Client: The target is the bacterial ribonuclease VapC: MTVLDASAVLAWLKAEPGAEQVQAALDRGDAVISAVNLAEVLSRFQDAGHDLRAVAQDLEVSGLRTLAFDREGAVESGVLRDVTRAAGLSLGDRACLALGQALGRPVLTADRAWATLGLPGEVTVIR

The starting design is a 64-residue minibinder: MKKISEEEIKKIEEAFLEYLKKGDYDILILFFISVQKRFKNSDDEKARKVLRKFRLFIRFMKIN

How does it sit?

Consultant: All structures and binding effects here come from a model, with no experiment behind them. The binder lies mainly along its third helix. Its Leu56, Phe57 and Phe60 cover a largely hydrophobic patch around the target's Trp12, Leu13 and Phe45, while its Arg52 and Arg55 form salt bridges with the target's Asp58.

Client: The first step puts histidine in place of both Lys49 and Ile63 of the binder. What happens?

Consultant: The original residues touch the target's Val61 and Phe45, respectively. The pair is predicted to be harmless but no improvement, so the start remains the current lead. His49 keeps the Val61 contact, and His63 shifts to target Gln46. Elsewhere, binder Arg59 gains a salt bridge with target Asp47 while some packing is lost, changes that may cancel.

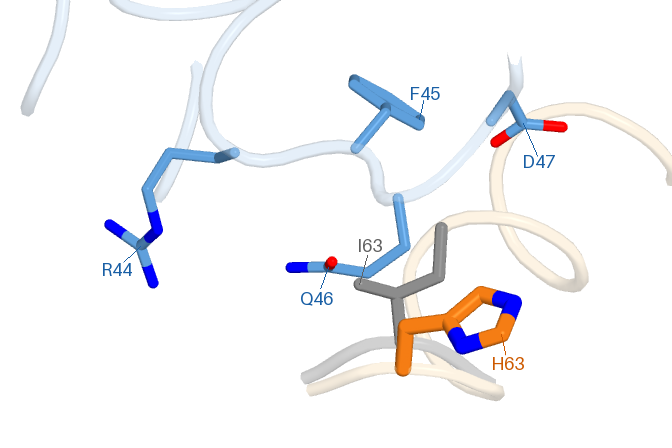
Histidine (orange) in place of Ile63 (gray), with target Phe45, Gln46 and Asp47 in blue. In every panel, a dashed line is a polar contact in that particular model; some don't hold up in repeat predictions, and the text doesn't count them.

Client: What about arginine in place of Glu13?

Consultant: That glutamate, in the binder's first helix, has no stable target contact. The modelled interaction gets weaker. No reliable bound arrangement emerges, so contacts cannot explain why.

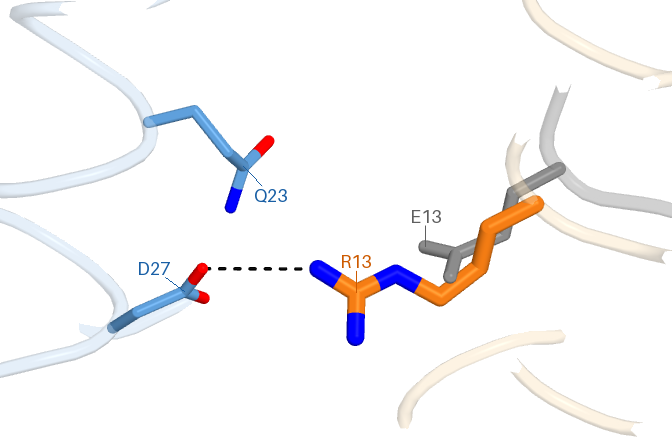
Arginine in place of Glu13, with target Gln23 and Asp27.

Client: And tyrosine in place of Phe57, with phenylalanine in place of Ile63?

Consultant: Phe57 rests on the target's Trp12 and Leu13, and Ile63 on its Phe45. This step is predicted to be harmful. The binder's placement becomes uncertain, and the two effects cannot be separated here.

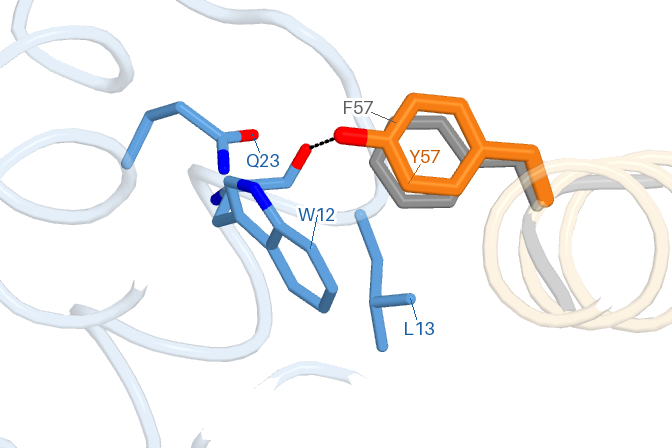
Tyrosine in place of Phe57, with target Trp12, Leu13 and Gln23.

Client: What does tyrosine in place of Phe57 do alone?

Consultant: It adds a hydroxyl to the ring lying against target Trp12 and Leu13. The modelled interaction gets weaker, with no dependable pose. Possibly the hydroxyl lands where it cannot find a hydrogen-bond partner.

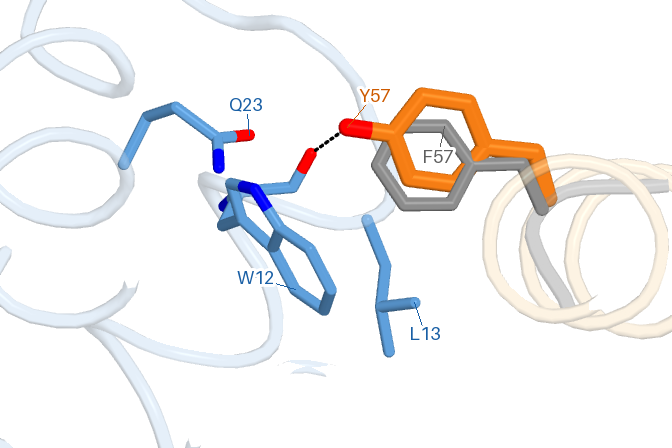
Tyrosine in place of Phe57 alone, with target Trp12, Leu13 and Gln23.

Client: How about leucine in place of Lys53?

Consultant: The lysine leans on target Trp12 and hydrogen-bonds to target Gln23. This replacement is predicted to be harmful, leaving the docking unresolved. Leucine's side chain cannot hydrogen-bond, which suggests the position needs a polar tip.

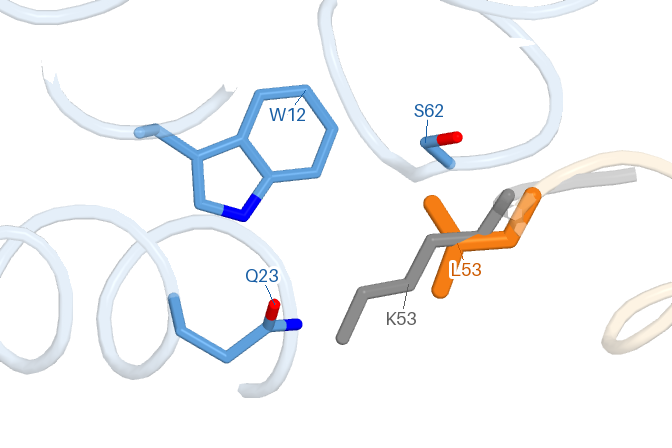
Leucine in place of Lys53, with target Trp12, Gln23 and Ser62.

Client: Next is arginine in place of Phe57, with valine in place of Arg59.

Consultant: Phe57 covers the target's Trp12 and Leu13, whereas Arg59 only grazes its Phe45, Ala54 and Asp58. The modelled interaction gets stronger, and this becomes the current lead. Arg57 keeps the ring's contacts and adds a hydrogen bond to the Trp12 backbone, while Val59 settles against target Phe45 and His50. Binder Lys53 also trades target Gln23 for a salt bridge with Asp27. Arginine's long stem and polar end may suit the patch's edge, and valine its aromatic rings, but neither earns the credit alone.

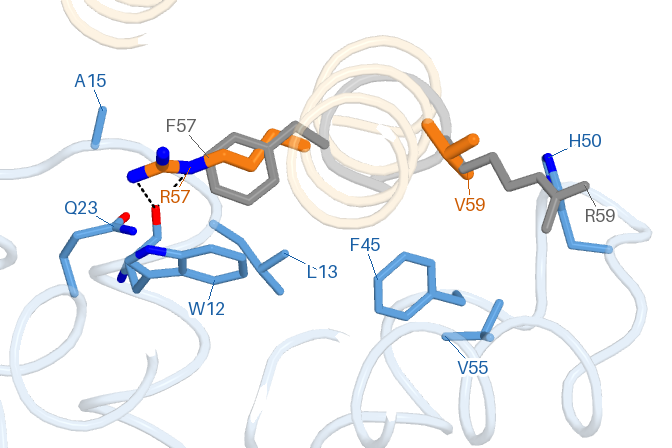
Arginine in place of Phe57 and valine in place of Arg59, with target Trp12, Leu13, Phe45 and His50.

Client: What follows from histidine in place of Arg52?

Consultant: The arginine pairs with the target's Asp58 and touches its Val61. The modelled interaction stays about the same, so the current lead keeps arginine. His52 retains both partners, with a hydrogen bond apparently standing in for the salt bridge.

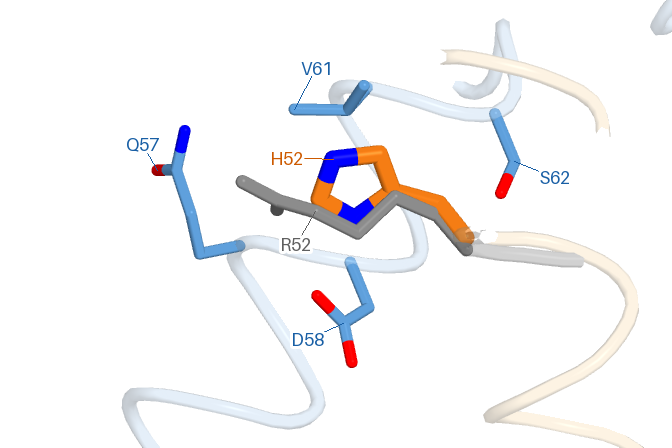
Histidine in place of Arg52, with target Asp58 and Val61.

Client: And alanine in place of Leu56, with serine in place of Ile63?

Consultant: Leu56 now contacts the target's Trp12, Asp58 and Leu59, and Ile63 its Phe45. The step is predicted to be helpful, and both replacements carry forward. Ala56 hardly reaches the target, and Ser63 still meets Phe45. Binder Lys49 gains hydrogen bonds to the target backbone at Leu26 and Asp27, plus contact with Ser62. Smaller side chains may let the helix seat differently.

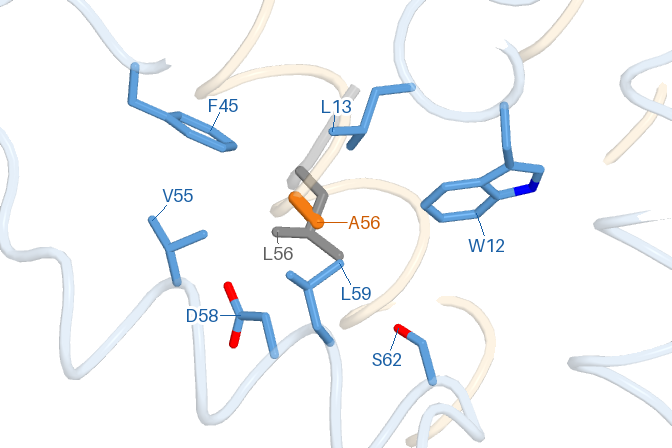
Alanine in place of Leu56, with target Trp12, Leu13, Phe45, Asp58 and Leu59.

Client: What about leucine in place of both Arg57 and Phe60?

Consultant: Arg57 holds target Trp12 and Leu13, while Phe60 nestles among target Leu10, Leu13, Lys14, Arg44 and Phe45. The modelled interaction gets much weaker, with no trustworthy placement. Losing the backbone hydrogen bond, the broad aromatic ring, or both could be responsible.

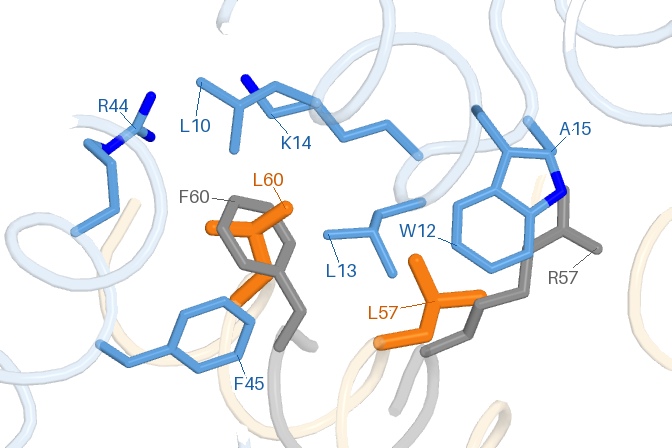
Leucine in place of Phe60 and Arg57, with target Leu10, Trp12, Leu13 and Phe45.

Client: How does glutamine in place of Lys53 fare?

Consultant: In the current lead, the lysine touches the target's Trp12 and Ser62 and pairs with its Asp27. The replacement is predicted to be helpful and is kept. Gln53 preserves the packing and gains hydrogen bonds to target Gln23 and the Ser62 backbone. Binder Lys46 takes over the Asp27 salt bridge, and binder Arg48 reaches target Val61. An amide both donates and accepts hydrogen bonds, which probably suits this site and fits leucine's poor showing.

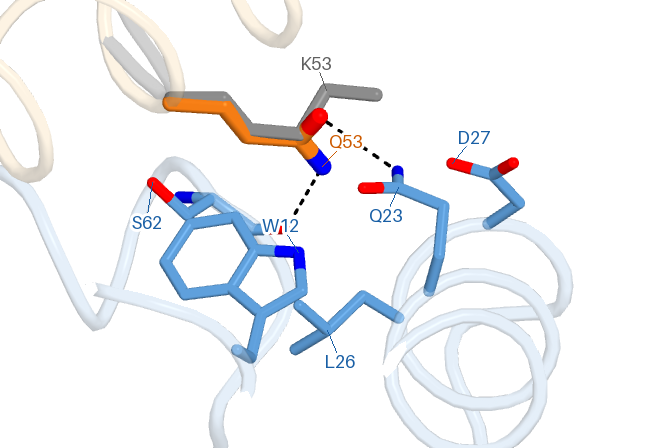
Glutamine in place of Lys53, with target Trp12, Gln23, Asp27 and Ser62.

Client: Then phenylalanine in place of Lys49, with asparagine in place of Ser63?

Consultant: Lys49 bonds to the target backbone at Leu26 and Asp27, and Ser63 touches target Phe45. This pair is predicted to be very harmful. Phe49 lies against target Asp27, Val61, Ser62 and Gly63, and Asn63 stays on Phe45. The cost may come from losing lysine's hydrogen bonds, along with the contacts of binder Lys46 and Arg48.

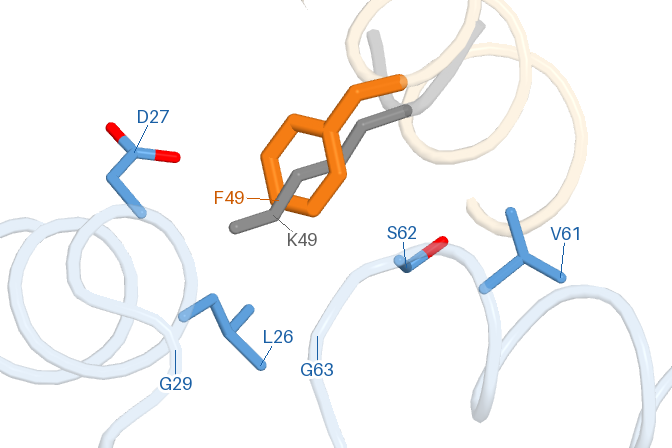
Phenylalanine in place of Lys49, with target Leu26, Asp27, Val61 and Ser62.

Client: What of tyrosine in place of Lys21, with tryptophan in place of Ser63?

Consultant: Lys21, in the first helix, touches target Ala15, and Ser63 meets target Phe45. Here the modelled interaction gets far weaker. Tyr21 finds no lasting contact, Trp63 moves to target Gln46 and Asp47, and binder Lys46 and Arg48 disengage. Tryptophan may be too bulky, though its effect is not isolated.

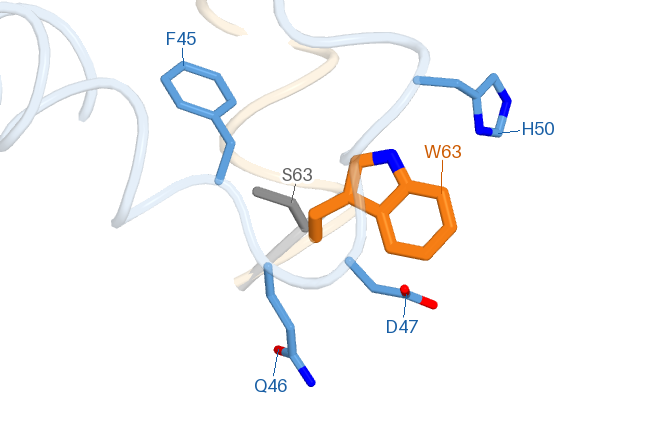
Tryptophan in place of Ser63, with target Phe45, Gln46 and Asp47.

Client: And tyrosine in place of Lys49, with phenylalanine in place of Ser63?

Consultant: Again, the lysine holds the target backbone at Leu26 and Asp27, and the serine touches target Phe45. The step is predicted to be harmful. Yet Tyr49 keeps those bonds and adds others, and Phe63 spreads from target Phe45 to Ala48. These contacts do not explain the result, though losing those of binder Lys46 and Arg48 may contribute.

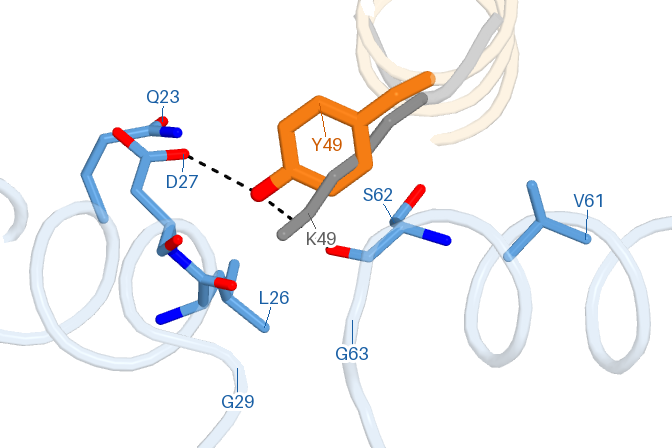
Tyrosine in place of Lys49, with target Leu26, Asp27 and Ser62.

Client: How about proline in place of Arg52, with tryptophan in place of Arg57?

Consultant: Arg52 engages the target's Asp58 and Val61, and Arg57 its Trp12, Leu13 and Gln23. The combination is predicted to be severely harmful, and no clear binding mode remains. Proline may disrupt the helix, and tryptophan may be unable to reproduce arginine's hydrogen bonds.

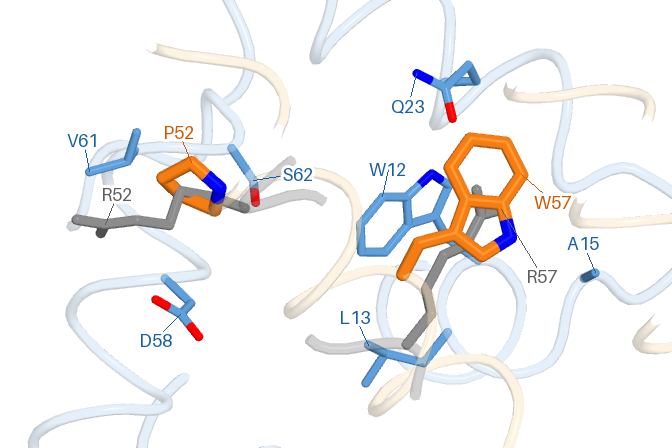
Tryptophan in place of Arg57 and proline in place of Arg52, overlaid on the earlier design's pose, with target Trp12, Leu13, Asp58 and Val61.

Client: What about arginine in place of Glu13, with alanine in place of Ser63?

Consultant: Glu13 now sits near the similarly charged target Asp27, and Ser63 rests on target Phe45. The modelled interaction gets stronger, making this the current lead. Arg13 forms a salt bridge with Asp27, which binder Lys46 releases, and touches target Gln23. Ala63 contacts the target's Phe45 and His50 and bonds backbone to backbone with its Asp47. Turning repulsion into attraction plausibly helps, but the same arginine alone is predicted to be harmful in the starting design. Either its surroundings now suit it, or alanine supplies the gain.

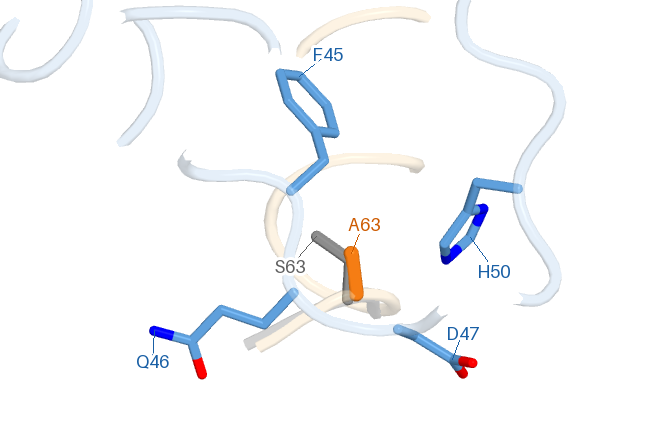
Alanine in place of Ser63, with target Phe45, Asp47 and His50.

Client: And asparagine in place of Lys49, with leucine in place of Phe60?

Consultant: Lys49 bonds to the target's Leu26 backbone, and Phe60 occupies the site around its Leu13 and Phe45. The modelled interaction gets much weaker, without a settled pose. Asparagine may be too short, or leucine too small to substitute for the ring.

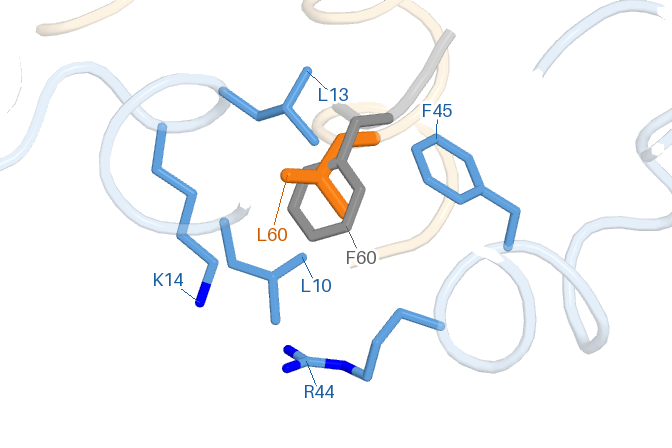
Leucine in place of Phe60, with target Leu10, Leu13, Lys14, Arg44 and Phe45.

Client: Which design comes out best overall?

Consultant: The one carrying Arg13, Gln53, Ala56, Arg57, Val59 and Ala63. Its interface is confidently modelled, and its predicted interaction is far stronger than the start's. Its sequence is: MKKISEEEIKKIREAFLEYLKKGDYDILILFFISVQKRFKNSDDEKARKVLRQFRARIVFMKAN

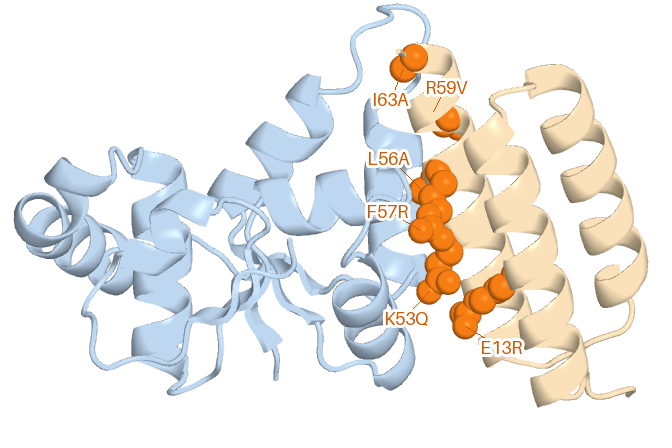
The final complex, with the target pale blue, the binder pale orange and side chains that differ from the start as orange spheres.

Client: So what does this target want from a binder?

Consultant: The predictions favor a helix with an aromatic anchor and polar contacts around it. Binder Phe60 sits against target Leu13 and Phe45, though it is never replaced alone. Arginine at binder position 57 and glutamine at 53 combine packing on target Trp12 with hydrogen bonds. Compact residues are favored at 56, 59 and 63, each on evidence from paired replacements.

Around that core, binder Arg52 and Arg55 meet target Asp58, with histidine tolerated at 52. Binder Lys49 reaches the target backbone, and binder Arg13 complements target Asp27 in the final setting.

The predictions argue against leucine at 53 and tyrosine at 57. Less directly, they disfavor leucine at 60, leucine or tryptophan at 57, proline within the helix, and large aromatics at 49 or 63, even where those add contacts.